The starting design is a nanobody (VHH) modelled against a PARP catalytic domain-containing protein from Aspergillaceae. All structures and binding effects here are computed, and only experiments could confirm them.

Target sequence: MFKSEWKHPKTKGKLVSIYVVKNAKNPRLKLRFHGTQRACMIGNGSLQPCDNIECYLCSILKKGFSTNHANAGSMFGAGIYSSVVSSKADIYSRNHHIRSHAHVLILCGVDAGYSVDMKAAGNPGPCDSVEGLTKAEGGQLEYPETVVYDPARIKPLGLVVYTREGWTPR

Starting nanobody: DVQLQESGGGLVQAGGSLRLSCAASGSIDDFIDVGWWRQAPGKEREFVARILIGEDPVLADSVKGRFTISIDSAENTLALQMNRLKPEDTAVYYCFANEGRTYWGQGTQVTVSS

A model of the two together, with the target as the first chain:
Amino acid sequence: MFKSEWKHPKTKGKLVSIYVVKNAKNPRLKLRFHGTQRACMIGNGSLQPCDNIECYLCSILKKGFSTNHANAGSMFGAGIYSSVVSSKADIYSRNHHIRSHAHVLILCGVDAGYSVDMKAAGNPGPCDSVEGLTKAEGGQLEYPETVVYDPARIKPLGLVVYTREGWTPR
Amino acid sequence: DVQLQESGGGLVQAGGSLRLSCAASGSIDDFIDVGWWRQAPGKEREFVARILIGEDPVLADSVKGRFTISIDSAENTLALQMNRLKPEDTAVYYCFANEGRTYWGQGTQVTVSS
Repeated sequence: MFKSEWKHPKTKGKLVSIYVVKNAKNPRLKLRFHGTQRACMIGNGSLQPCDNIECYLCSILKKGFSTNHANAGSMFGAGIYSSVVSSKADIYSRNHHIRSHAHVLILCGVDAGYSVDMKAAGNPGPCDSVEGLTKAEGGQLEYPETVVYDPARIKPLGLVVYTREGWTPR
Repeated sequence: DVQLQESGGGLVQAGGSLRLSCAASGSIDDFIDVGWWRQAPGKEREFVARILIGEDPVLADSVKGRFTISIDSAENTLALQMNRLKPEDTAVYYCFANEGRTYWGQGTQVTVSS
């Protein structure tokens, strides 16, 4: 899944480990990747979440997703963004003030509910989730995005630990 | 905190061109995405264009073919080239940059006279 969903041609992710934190028992949950700010060494041999307020990854693991850092400049508004494409989620994965060769994505389960497909940027109207359509599907995105606006519709299920070929910490 | 400052707005006749710039206090190349939104009087803020690292730029359908978004790494600026301007392009234009947090500029007025 991680390797087969690495679609961006100019980058390469090399899988190191996958850790399952929760067993997904609901068959309606759709698996997605989520990239966020990591400010600790979680995934470098330890899975213990930290207490650093700047480590959004650990905050999500401990408290669940929230809209506190939602980007109002995003194409489909201030929501929680994820993708089936691992290399898309990797764009949002940032090591913040740490010297780790590893990167970490959150593997998450999305309960899409009433979902609206959107071709272009804008407000979706009443819905539970948005699927941003790709150019191949008649939309504007190169790679798909899934957006939920209620934090209860997306759950952290695991961690994907990987490296980026040719990337080193400074 | 990152500070963003727009420039290049003004009054222009329909059919004319303007180039907006957005200067960043940090390196523009370090942001995950950068872009432009606009707000006309009495209307909601509207997406114009963005660049996400590693992907082609995205422009709103209403400006596609007329506007071009680019990063000038040497000048450390985000630019919006606006050609064949129409009166409906009249708005305050805001740049944004996102690195985990989203930062906005204060806006620059663009007025297109008919």

Numbering runs sequentially along each chain, without an antibody scheme. In the binder's CDR2, Leu52 lies against target Ile91 and Tyr92, Glu55 forms a salt bridge with target Lys88, and Val58 rests on target Met75 and Gln140. CDR3 and framework residues Trp37, Phe47 and Trp104 cover the target loop from Asn71 to Met75, while CDR1 reaches target Arg94.

## Mutant 1: E55H

E55H scores far below the starting design. Glu55 pairs with target Lys88 and hydrogen-bonds to target His8, and a mostly neutral histidine probably cannot replace that salt bridge. The mutant cannot be placed reliably on the target, so its contacts are unknown. Glu55 stays.

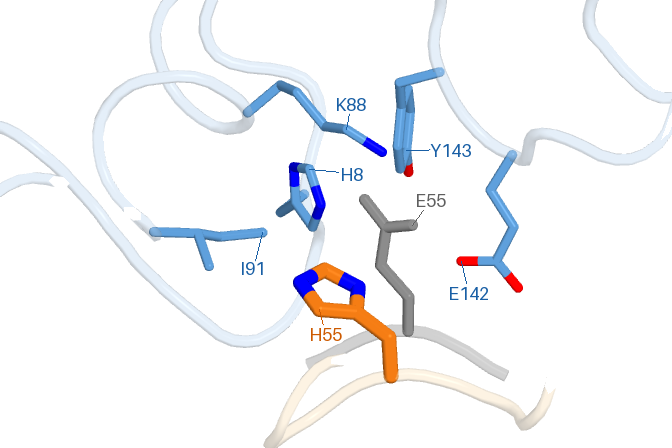
E55H laid onto the earlier pose, with the old side chain gray, the new one orange, and target residues including His8 and Lys88 blue. In every panel, a dashed line is a polar contact in that particular model; only those that persist from model to model count as bonds in the text.

## Mutant 2: F96Y/N98D

F96Y/N98D scores about level with the starting design and is not kept. Tyr96 adds a hydrogen bond to the backbone of target Gly73, and Asp98 adds one to target Asn71. Polar groups must shed water to make such bonds, which may cancel the gain.

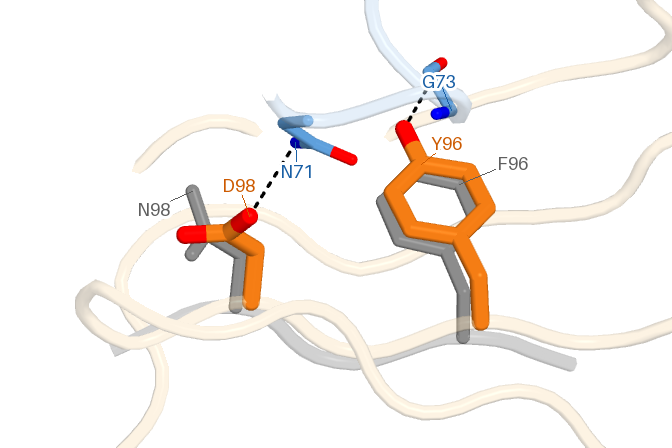
F96Y/N98D beside target Asn71 and Gly73.

## Mutant 3: I53A/D56N/V58I

I53A/D56N/V58I is favored by the calculation over the start and becomes the best design so far. Ile58 keeps valine's contacts with target Met75 and Gln140, and its extra carbon brings target Leu141 within reach. Asn56 gives up a salt bridge to target Lys135 but removes a negative charge beside target Glu142, to which it hydrogen-bonds. Binder position 53 only grazes the target either way. Better packing and less repulsion are both plausible, but their contributions cannot be separated.

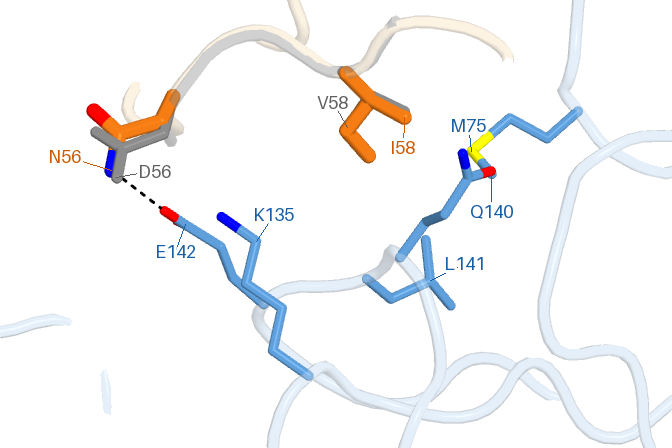
V58I and D56N with target Met75, Lys135, Gln140, Leu141 and Glu142.

## Mutant 4: I58H/T102Y

I58H/T102Y is predicted to weaken binding greatly relative to the best design so far. His58 retains target Leu141 but loses Met75 and Gln140, and binder Leu59 loses its backbone hydrogen bond to that glutamine. Tyr102 leans on target Asn71 where threonine made a hydrogen bond. A polar ring may suit the greasy patch at position 58 poorly, though either change could be responsible. Both are dropped.

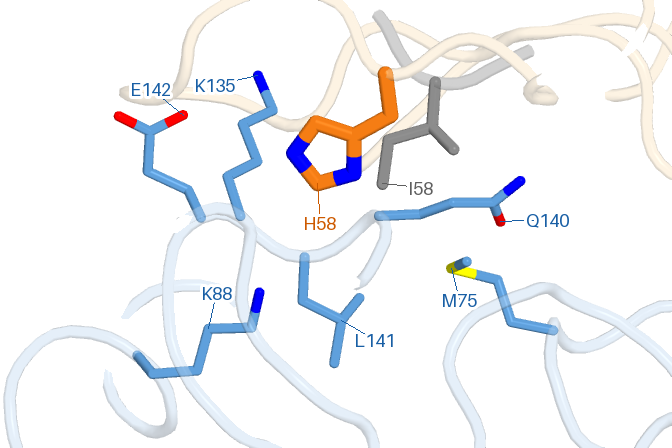
I58H among target residues including Met75, Gln140 and Leu141.

## Mutant 5: N56G

The calculation disfavors N56G, so Asn56 stays. Glycine loses asparagine's hydrogen bond and packing with target Glu142, and several contacts in and beside CDR3 also lapse. Added flexibility in CDR2 may compound the loss of the side chain.

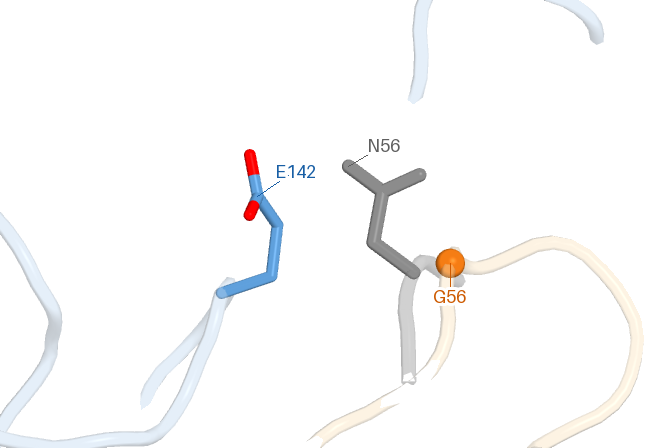
N56G next to target Glu142.

## Mutant 6: G54Y/G100F

G54Y/G100F is predicted to stabilize the complex, and both changes are carried forward. Each replaces a glycine that hardly met the target. Tyr54 lies on target Lys10 and Thr11 and hydrogen-bonds to target Arg164, while Phe100 settles against target Thr36, Gln37, Tyr56 and Arg94. Both rings cover new surface, and this mutant alone cannot show which matters more.

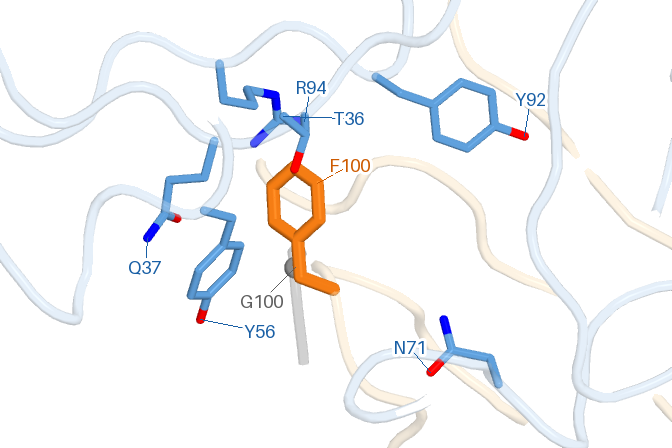
G100F with target residues including Thr36, Gln37, Tyr56 and Arg94.

## Mutant 7: F100W

F100W scores below the best design so far and is set aside. Of phenylalanine's partners, tryptophan keeps only target Tyr56, and binder Asp30 loses its backbone hydrogen bond to target Arg94. The larger ring apparently fits this site less well.

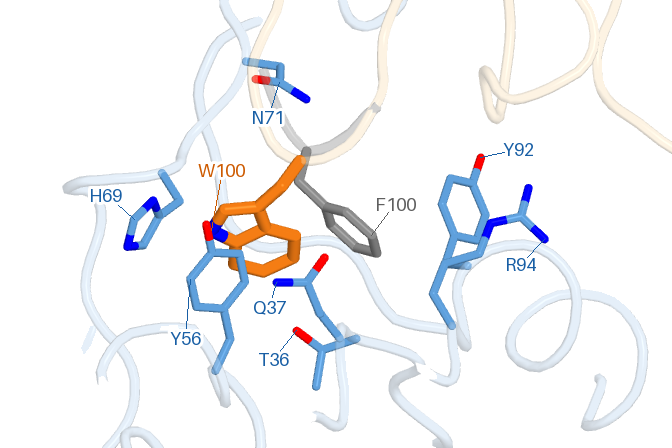
F100W near target Thr36, Gln37, Tyr56 and Arg94.

## Mutant 8: P57L/I58L/R101Q

P57L/I58L/R101Q is expected to be a much weaker binder and is discarded. Its position on the target is too uncertain to read contacts from. Pro57 and Arg101 had little contact, whereas Ile58 sat against target Met75, Gln140 and Leu141. Losing proline's rigidity or isoleucine's shape could disturb CDR2, but the cause is unresolved.

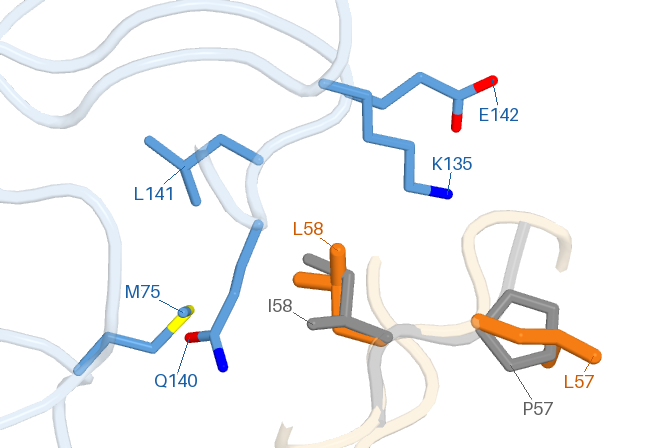
I58L and P57L laid onto the earlier pose, near target Met75, Lys135, Gln140 and Leu141.

## Mutant 9: Y54Q/N56R/F96H

Y54Q/N56R/F96H is strongly disfavored by the calculation and is not kept. Beforehand, Tyr54 bonds to target Arg164, Asn56 bonds to target Glu142, and Phe96 just brushes target Gly73. Arginine might be too long for asparagine's place, but with no dependable model of the new complex, no single change can be blamed.

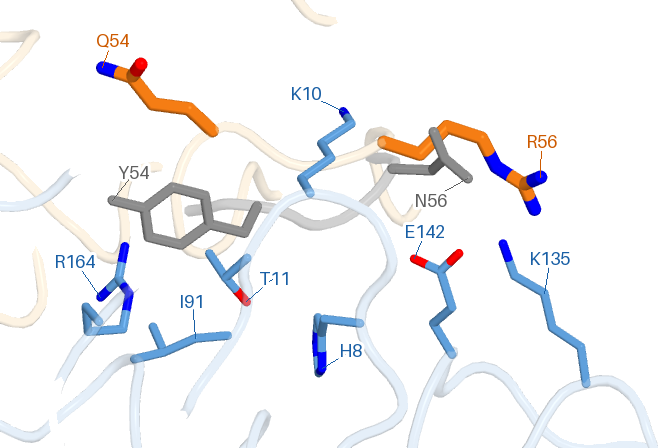
Y54Q and N56R laid onto the earlier pose, near target Lys10, Thr11, Glu142 and Arg164.

## Mutant 10: R101G

R101G is predicted to strengthen binding and joins the best design so far. Arginine only skimmed target Asn71, whereas the backbone of Gly101 hydrogen-bonds to that residue and to the backbone of target His69. Binder Thr102 also gains a bond to the backbone of target Ala72. Glycine's conformational freedom probably lets CDR3 lie closer to this loop.

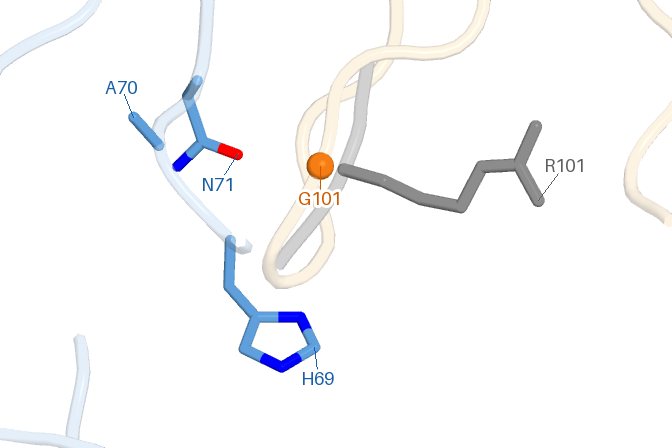
R101G beside target His69, Ala70 and Asn71.

## Mutant 11: N98Y

N98Y scores above the best design so far and is retained. Asparagine touched only target Asn71. Tyrosine also reaches target Ala70 and Tyr92 and hydrogen-bonds to the backbone of target His69, as binder Gly101 gives up its own bond there. Binder Asp33 gains a hydrogen bond to target Asn71. A long ring with a polar tip seems suited to both filling this space and bonding across it.

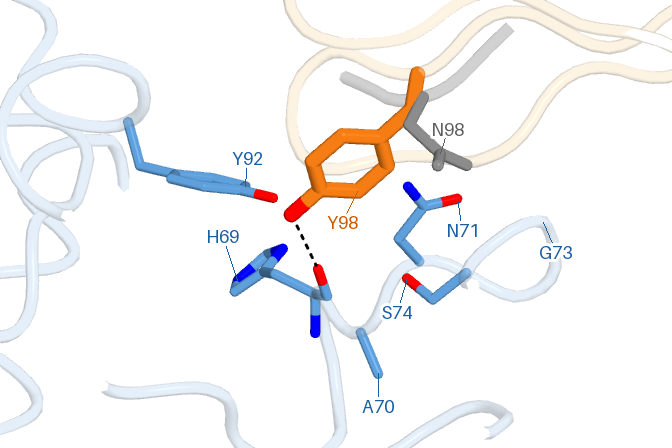
N98Y with target residues including His69, Ala70, Asn71 and Tyr92.

## Mutant 12: F100T

F100T is predicted to destabilize the complex, so Phe100 remains. Threonine still meets target Gln37 and Tyr56 but loses Thr36, His69 and Arg94, and binder Asp30 and Ile32 also let go of that arginine. A small branched side chain seems unable to span the site.

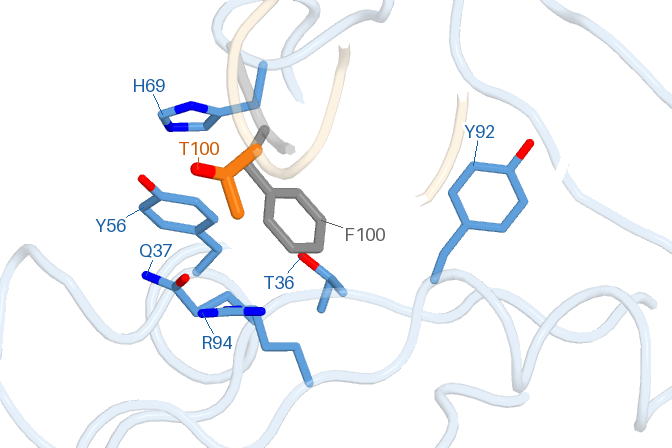
F100T near target Thr36, Gln37, Tyr56, His69 and Arg94.

## Mutant 13: Y54F/Y98H

With Y54F/Y98H, the nanobody is expected to be a far weaker binder, and both tyrosines stay. Phe54 rests on target Lys10 and Thr11 but has no hydroxyl to bond with target Arg164. His98 keeps only target Asn71, losing the bond to His69 and the contacts with Ala70 and Tyr92. Binder Phe100 also separates from target His69. The broader losses are in CDR3, which suggests, without proving, that Y98H costs more.

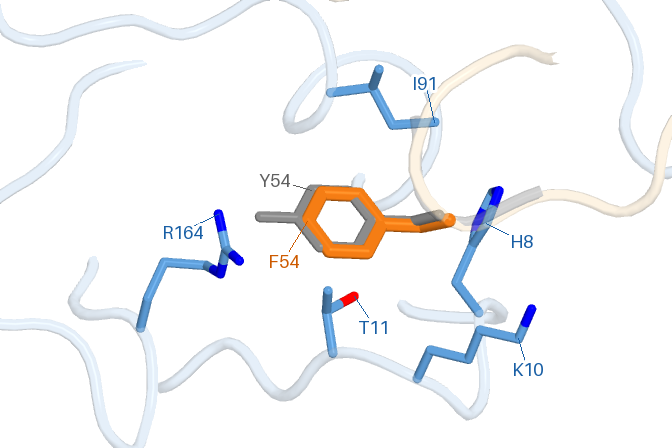
Y54F near target Lys10, Thr11 and Arg164.

## Mutant 14: F100G

F100G scores far below the best design so far and is rejected. Glycine keeps only faint contact with the site the ring occupied, and binder Asp30 and Ile32 again lose target Arg94. This reversal isolates one change from mutant 6 and supports a large contribution from Phe100, probably through its packing.

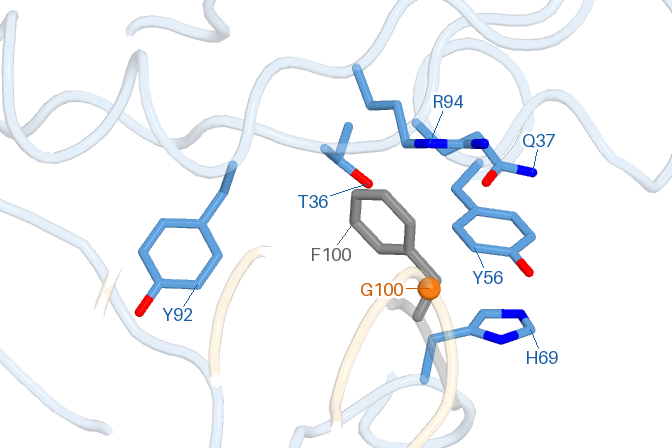
F100G with target residues including Gln37, Tyr56, His69 and Arg94.

## Mutant 15: D33L

D33L is predicted to weaken binding, so Asp33 is kept. Leucine cannot make aspartate's hydrogen bond to target Asn71, and binder Thr102 and Trp104 no longer rest on target Ala72. A new salt bridge from binder Arg50 to target Glu145 apparently does not compensate.

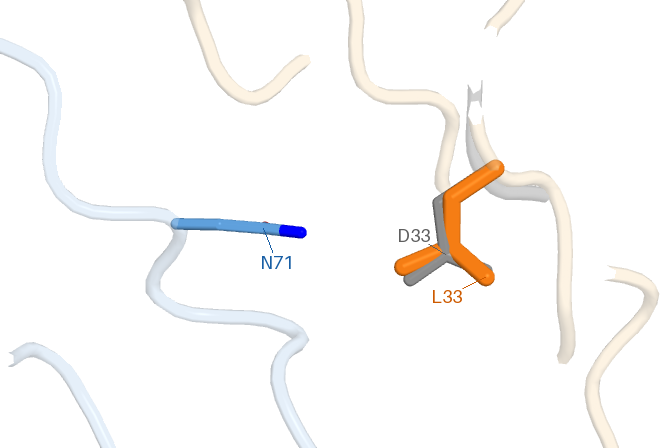
D33L beside target Asn71.

## Mutant 16: Y54N

Y54N leaves predicted binding essentially unchanged and is not adopted. Asparagine loses tyrosine's contact with target Thr11 and its hydrogen bond to target Arg164, so these interactions appear to be worth little. That points toward G100F as the main gain in mutant 6 and Y98H as the main loss in mutant 13.

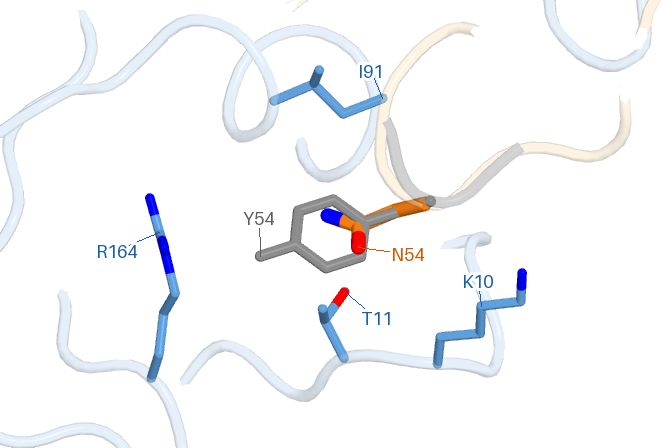
Y54N with target Lys10, Thr11, Ile91 and Arg164.

## Mutant 17: Y98V/E99Q

Y98V/E99Q is predicted to destabilize the complex severely, and neither change is kept. Valine loses tyrosine's contacts with target His69, Ala70, Asn71 and Tyr92, while neutral Gln99 loses glutamate's salt bridge to target Arg94. CDR1 also releases target Arg94 and Asn71. Lost packing and lost charge pairing may both contribute.

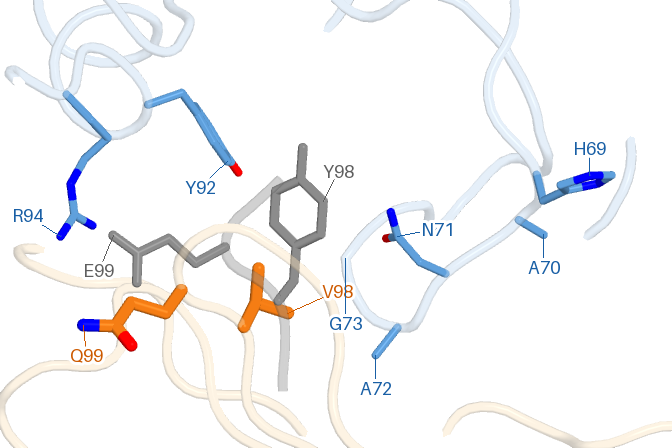
Y98V/E99Q near target His69, Asn71, Tyr92 and Arg94.

## The resulting design and what the target wants

The best design overall is mutant 11, which carries I53A/G54Y/D56N/V58I/N98Y/G100F/R101G. It scores far above the start, and its interface is predicted with confidence.

Final sequence: DVQLQESGGGLVQAGGSLRLSCAASGSIDDFIDVGWWRQAPGKEREFVARILAYENPILADSVKGRFTISIDSAENTLALQMNRLKPEDTAVYYCFAYEFGTYWGQGTQVTVSS

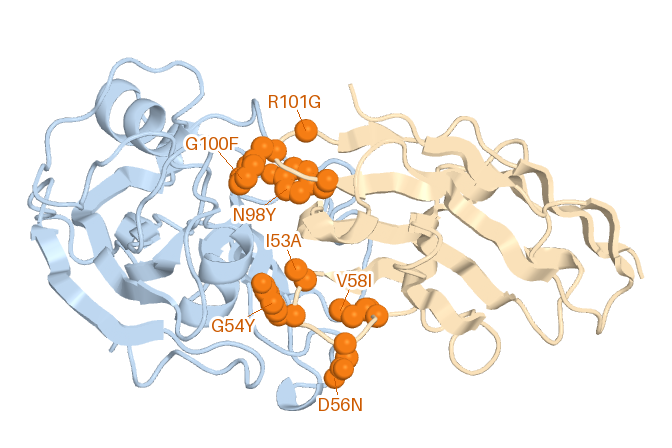
The final complex, with the target pale blue, the binder pale orange, and side chains that differ from the start as orange spheres.

The predictions most clearly favor two aromatic residues in CDR3. Binder position 100 does best with phenylalanine against target Thr36, Gln37, Tyr56, His69 and Arg94, with tryptophan, threonine and especially glycine disfavored. Position 98 favors tyrosine, which links the target's His69 to Asn71 stretch with its Tyr92. Beside them, glycine is preferred to arginine at 101, probably because it lets the backbone approach.

Around this core, the predictions favor keeping binder Glu55 opposite target Lys88 and binder Asp33 opposite target Asn71. Asparagine is preferred to glycine at binder position 56, although its contact with target Glu142 is not a steady feature of the final model. Ile58 on the target's Met75 and Leu141 patch, and Glu99 opposite target Arg94, also look useful, but that evidence comes only from combined changes. Binder position 54 accepts tyrosine or asparagine about equally. The changes to avoid, by these calculations, are those that shrink the rings at 98 and 100, enlarge the one at 100, or remove the acidic side chains at 33 and 55.